Scientist: A proline stands out in the site on this DUF1844 domain-containing protein from a Planctomycetota bacterium, lying in a loop beside the helices. The binder is an 86-residue minibinder.

Target sequence: MAASDPGMPDPADAQPRTMTFLTFLRGLANEALIQFGSIPHPLTGERSVNLPYAAATVEILGILLDKSEGRRTPEEDEYLRTVVKSLGERLAKARAESAGTP

Starting design: MTEKKIEKIKKLRREYIQEYNILSDLADGYSEDLYEVSLSKDEDISEEEKEKRKKRYKDNIRALLDLREEAKKRYERKVKEVLAMN

How do they meet?

Colleague: The binder's first helix mainly crosses the target's helices, around Arg26, Asn30 and Tyr79, while its second follows the target loop containing that proline, Pro42. All structures and binding effects here are a model's plausible guesses, not measurements.

Scientist: What does the binder mutant Ile22Ala/Asn60Phe do?

Colleague: It is predicted to be very harmful, leaving no reliable placement. Ile22 rests against target Tyr79, Thr82 and Val83, and Asn60 hydrogen-bonds to the backbone of target Pro40. Alanine may underfill the first patch, while phenylalanine cannot make that bond.

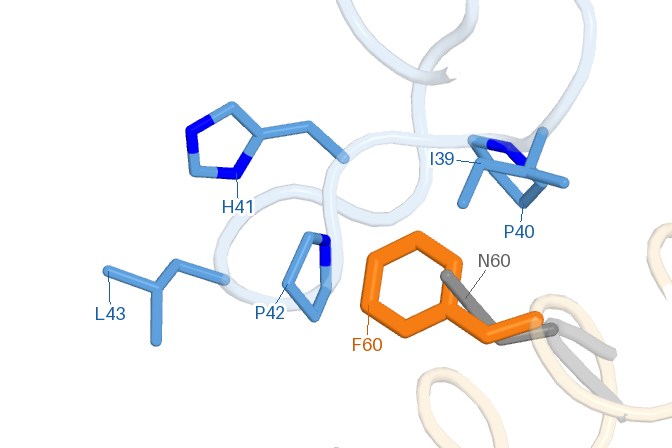
Asn60Phe overlaid on the starting pose near target Pro40 and Pro42, with the old side chain gray, the new orange and target residues blue. These views use one predicted model apiece and draw its polar contacts as dashes; some don't hold up in repeat predictions, and the text doesn't count them.

Scientist: And Glu15Gln/Glu36Leu/Leu67Val?

Colleague: The modelled interaction is about unchanged, so the starting sequence remains the working design. Salt bridges to target Lys85 and Arg17 disappear, and Val67 keeps target Ser38 but loses Leu33. Binder Glu19 gains a hydrogen bond to target Ser86, which may compensate.

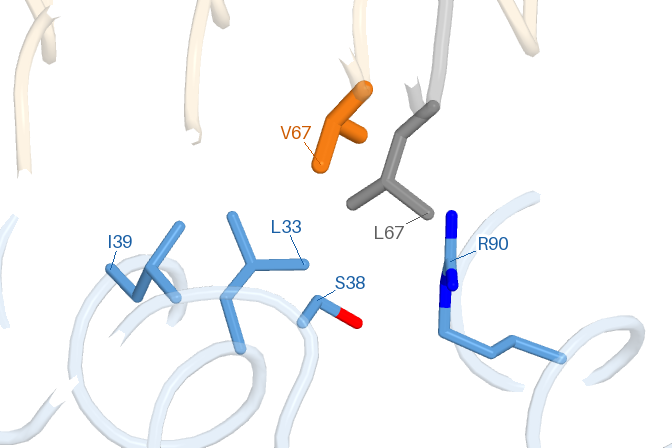
Leu67Val beside target Leu33 and Ser38.

Scientist: What about Asp25Leu/Tyr30Phe, in the first helix?

Colleague: The modelled interaction gets far weaker, and the docking becomes uncertain. Asp25 forms a salt bridge with target Arg26, and Tyr30 hydrogen-bonds to target Asn30. Both replacements remove the polar groups responsible, so either loss could matter.

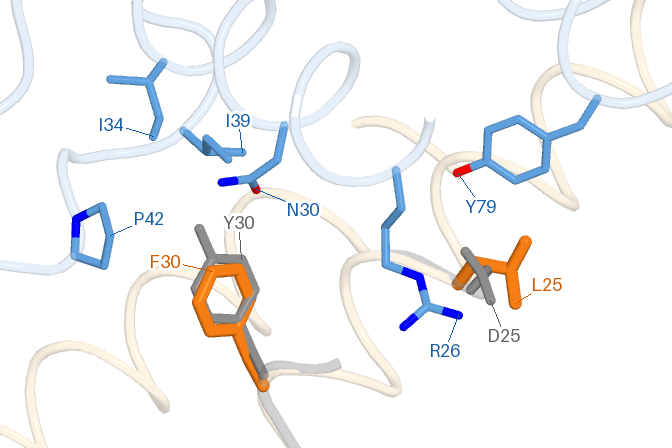
Asp25Leu/Tyr30Phe overlaid on the starting pose near target Arg26 and Asn30.

Scientist: How does Glu15Asp/Ile22Asn fare?

Colleague: It is predicted to do great harm. Asp15 still pairs with target Lys85, though it packs less, while Asn22 keeps only Tyr79 of its three target neighbours. A polar amide probably suits this largely hydrophobic patch poorly.

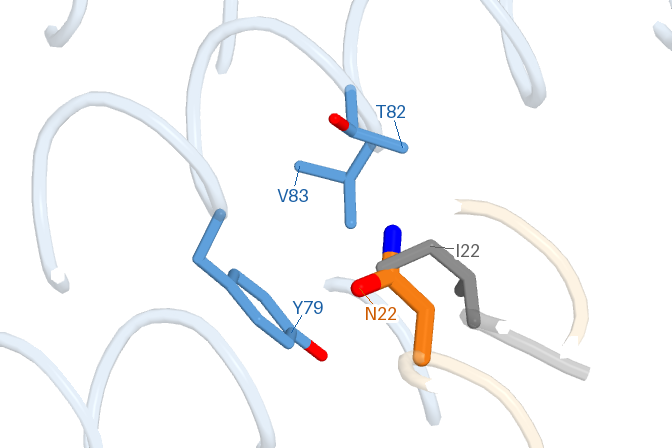
Ile22Asn with target Tyr79, Thr82 and Val83.

Scientist: Suppose we take Glu19Ser/Ile22Phe/Ala63Ile.

Colleague: Much weaker binding is predicted, with no dependable arrangement. Glu19 only grazes the target, but Ile22 already sits against its helix and Ala63 against its Ile39. Either larger side chain might crowd the interface.

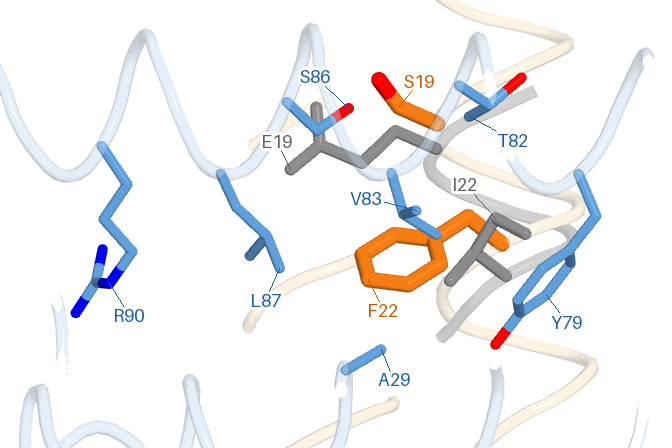
Glu19Ser/Ile22Phe near target Tyr79, Val83 and Ser86.

Scientist: And Arg56Leu/Leu67Met, in the second helix?

Colleague: This mutant is predicted to be severely harmful, and its position is unresolved. Arg56 hydrogen-bonds to the backbone of target Pro42 and lies along Leu43, Thr44 and Gly45. Leucine's side chain has no donor for that bond, and flexible methionine may fit target Leu33 less well.

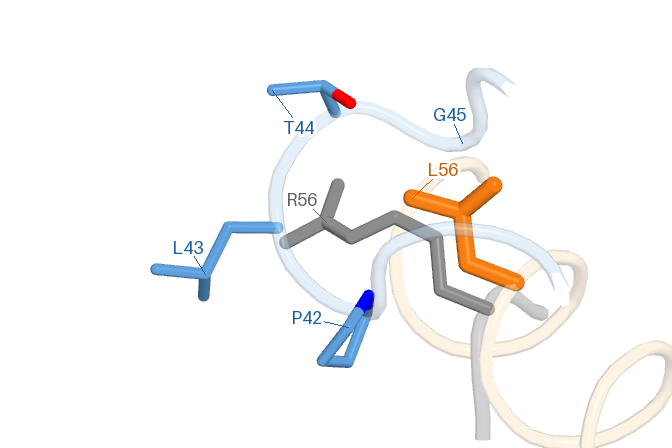
Arg56Leu beside target Pro42 through Gly45.

Scientist: What comes of Glu15Met/Glu19Leu/Leu64Ala?

Colleague: A far weaker modelled interaction, without a trustworthy pose. Two acids vanish near target Lys85 and Arg90, and alanine may fall short of target Ile39, which Leu64 covers. Their contributions cannot be separated.

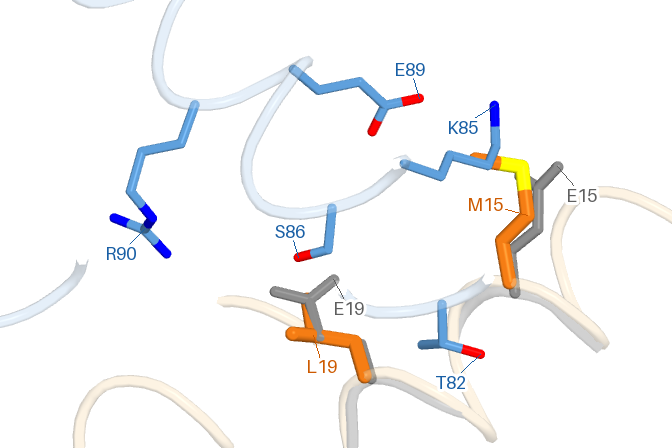
Glu15Met/Glu19Leu overlaid on the starting pose near target Lys85 and Ser86.

Scientist: How about Asp25Glu/Leu64Met/Leu67Tyr?

Colleague: The prediction is strongly harmful, with the binder's placement in doubt. Glutamate keeps the charge facing target Arg26 but extends it farther. The leucines nestle against target Leu33, Ser38 and Ile39, where longer or bulkier side chains may not fit.

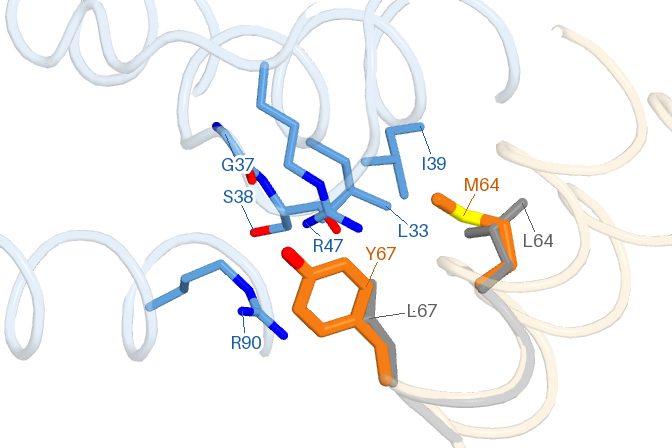
Leu64Met/Leu67Tyr overlaid on the starting pose near target Leu33 and Ile39.

Scientist: And Glu15Gln/Glu19Asp/Arg56Ala?

Colleague: The modelled interaction weakens sharply, and no convincing complex emerges. Gln15 is tolerated in an earlier mutant and Glu19 is peripheral, so suspicion falls on alanine, which cannot replace Arg56's bond to the target loop. The starting sequence is still the working design.

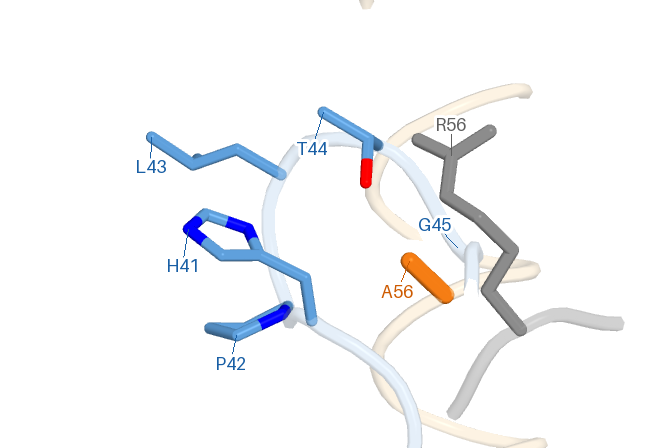
Arg56Ala beside target Pro42 and Leu43.

Scientist: What happens with Asn60Val/Lys80Arg?

Colleague: It is predicted to be helpful and becomes the working design. Val60 gives up the hydrogen bond to target Pro40 but fits against Ile39, Pro40 and Pro42, a nonpolar surface suited to valine. Binder Arg56 adds a bond to target Leu43's backbone, and binder Tyr57 meets Pro42. Arg80 makes no lasting contact, so valine is the likelier cause.

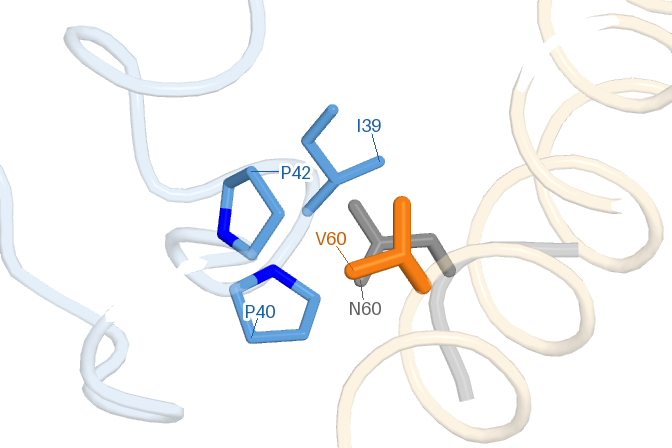
Asn60Val with target Ile39, Pro40 and Pro42.

Scientist: From there, what does Gln18Gly/Arg56Asn do?

Colleague: The modelled interaction gets stronger, and both replacements carry forward. Asn56 keeps the backbone bonds to target Pro42 and Leu43, with less packing; a short donor may be cheaper to immobilize than arginine. Gly18 largely withdraws from target Glu78 and Thr82, and binder Glu15 loses its salt bridge, so contacts alone do not explain the gain.

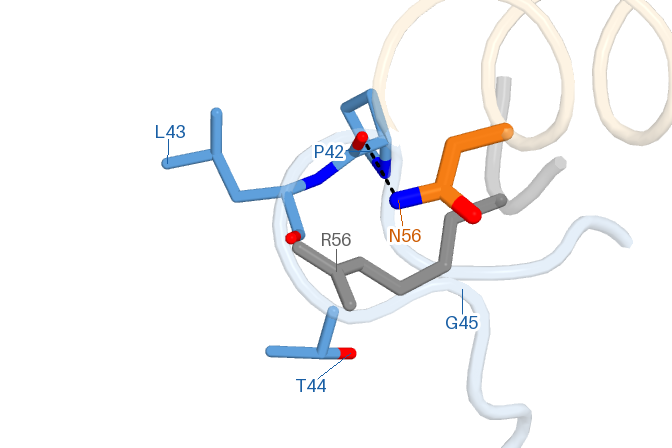
Arg56Asn beside target Pro42 through Gly45.

Scientist: And Lys41Arg/Ala63Gly?

Colleague: That is predicted to be harmless but no improvement, so the working design stays. Binder position 41 lies in a loop without steady target contact either way. Gly63 merely brushes target Ile39, suggesting that alanine's methyl contributes little.

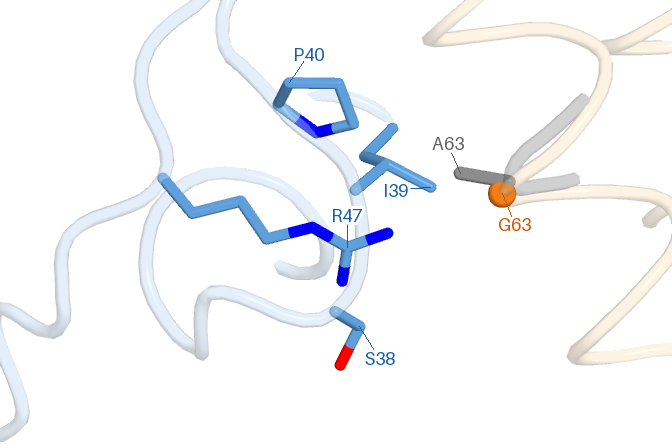
Ala63Gly near target Ser38, Ile39 and Arg47.

Scientist: How does Gly18Glu/Glu19Gly/Leu67Phe fare?

Colleague: Predicted binding falls steeply, and the model cannot settle on a pose. Glu18 puts an acid near target Glu78, Gly19 may loosen the binder's helix, and phenylalanine may crowd target Leu33 and Ser38. Any could be responsible.

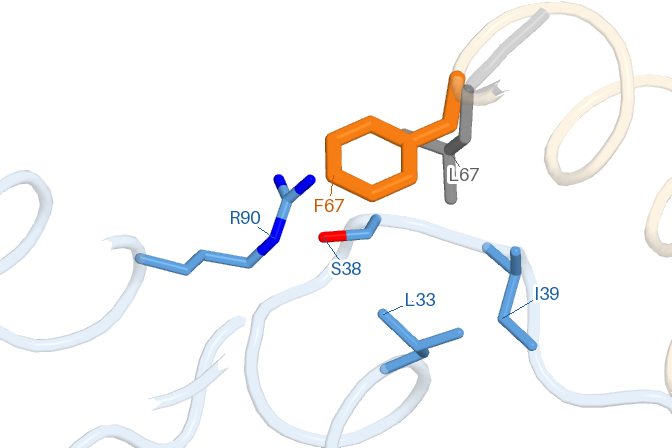
Leu67Phe overlaid on the working design's pose near target Leu33 and Ser38.

Scientist: What about Glu19Asp/Lys52Arg?

Colleague: The modelled interaction gets weaker. Both positions go from glancing contact to hydrogen bonds, Asp19 with target Ser86 and Arg52 with target Leu43's backbone. However, binder Asn56 loses its bond to Leu43, perhaps through competition, so new bonds need not mean a net gain.

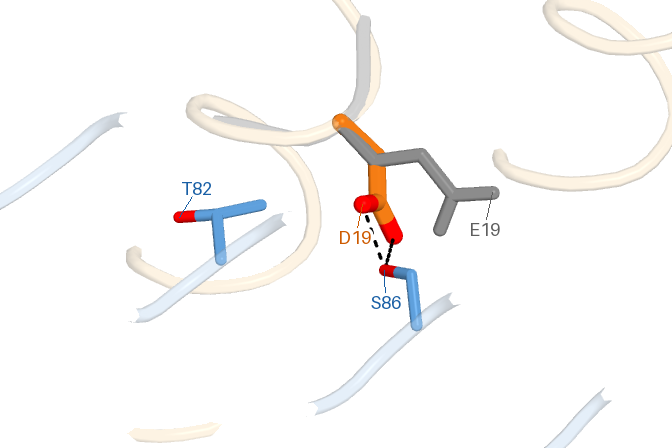
Glu19Asp with target Thr82 and Ser86.

Scientist: And Glu43Ile/Val60Gln/Leu64Lys?

Colleague: It is predicted to be highly harmful, with no credible docking. Binder Glu43 has no steady target contact, but Val60 and Leu64 both cover target Ile39. A long amide and a charged amine probably match that nonpolar surface badly.

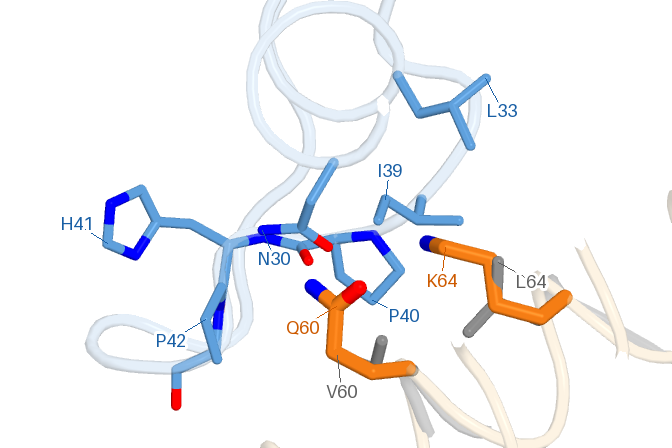
Val60Gln/Leu64Lys overlaid on the working design's pose near target Ile39 and Pro42.

Scientist: What does Glu7Ala/Ile22Val/Leu39Ala do?

Colleague: A stronger modelled interaction makes this mutant the working design. Val22 retains target Tyr79, Thr82 and Val83, while binder Asp25 now touches and hydrogen-bonds to Tyr79. Trimming one carbon may let the helices settle closer. Neither alanine holds a target contact, though indirect effects remain possible.

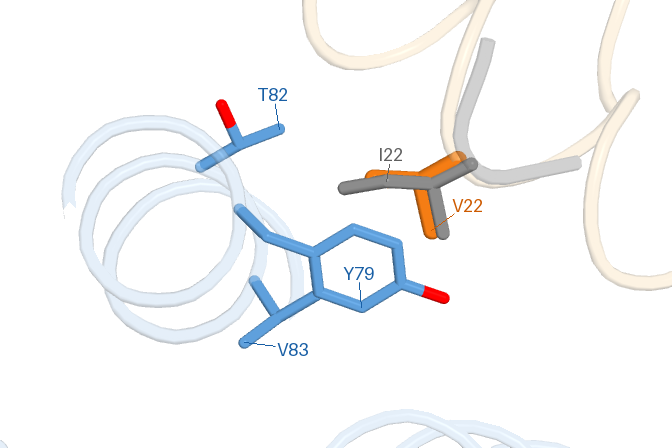
Ile22Val with target Tyr79, Thr82 and Val83.

Scientist: And Asn56Trp/Ala63Asp?

Colleague: The pair is predicted to be harmful. Trp56 bonds to the backbone of target Pro40 and His41 instead of Pro42 and Leu43, and Asp63 gains a salt bridge with target Arg47. But binder Tyr30 and Tyr57 lose Pro42, and binder Leu26 loses target Asn30, suggesting that the added bulk displaces existing packing.

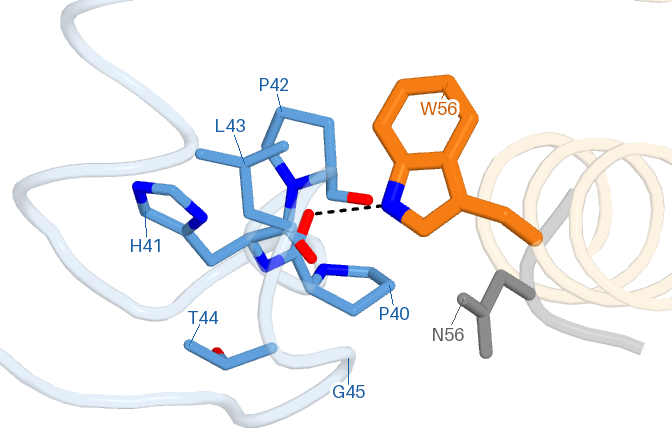
Asn56Trp beside target Pro40 through Leu43.

Scientist: How about Arg14Met/Glu19Lys?

Colleague: The modelled interaction weakens. Position 14 has no steady contact either way, and Lys19, like glutamate, only skims target Thr82 and Ser86, now also Glu89. Binder Leu26 loses target Asn30, but the contacts give no clear reason why.

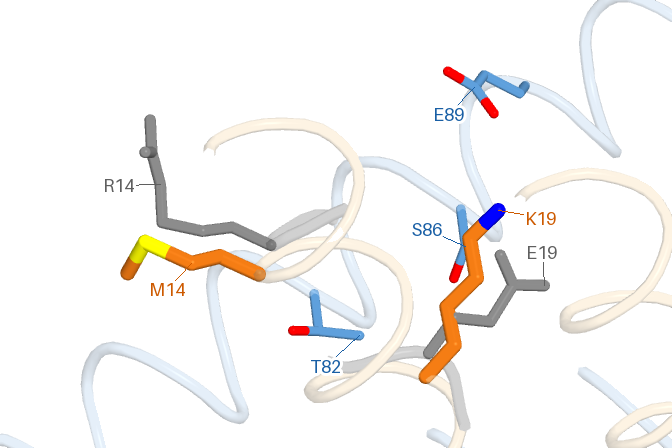
Arg14Met/Glu19Lys with target Thr82, Ser86 and Glu89.

Scientist: Which design is best overall?

Colleague: The one carrying Glu7Ala/Gln18Gly/Ile22Val/Leu39Ala/Arg56Asn/Asn60Val/Lys80Arg. It is predicted to bind far better than the start, with a confidently modelled interface.

Final design: MTEKKIAKIKKLRREYIGEYNVLSDLADGYSEDLYEVSASKDEDISEEEKEKRKKNYKDVIRALLDLREEAKKRYERKVREVLAMN

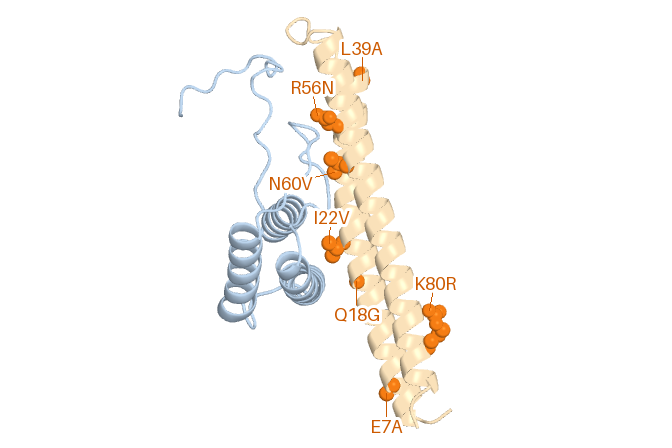
The final complex, target pale blue and binder pale orange, with side chains that differ from the start as orange spheres.

Scientist: So what does this target want from a binder?

Colleague: The predictions favor compact hydrophobic side chains framed by well-placed polar ones, although every mutant combines replacements, so individual roles are inferred. Against the target's helices, they favor valine at binder position 22, Asp25 pairing with target Arg26 and Tyr79, Leu26 against target Arg26 and Asn30, and Tyr30 bonding to Asn30.

Along the target's loop, they favor a short hydrogen-bond donor at binder position 56 for the Pro42 and Leu43 backbone. Binder Tyr57, Val60 and Leu64 cover the nonpolar stretch from target Ile39 to Pro42, with a small residue at 63 and leucine or valine at 67. The outlying salt bridges from binder positions 15 and 36 look dispensable.

They argue against aromatic bulk at binder positions 22, 56, 60 and 67, alanine or asparagine at 22, long polar side chains at 60 and 64, and removing the polar groups at 25, 30 and 56.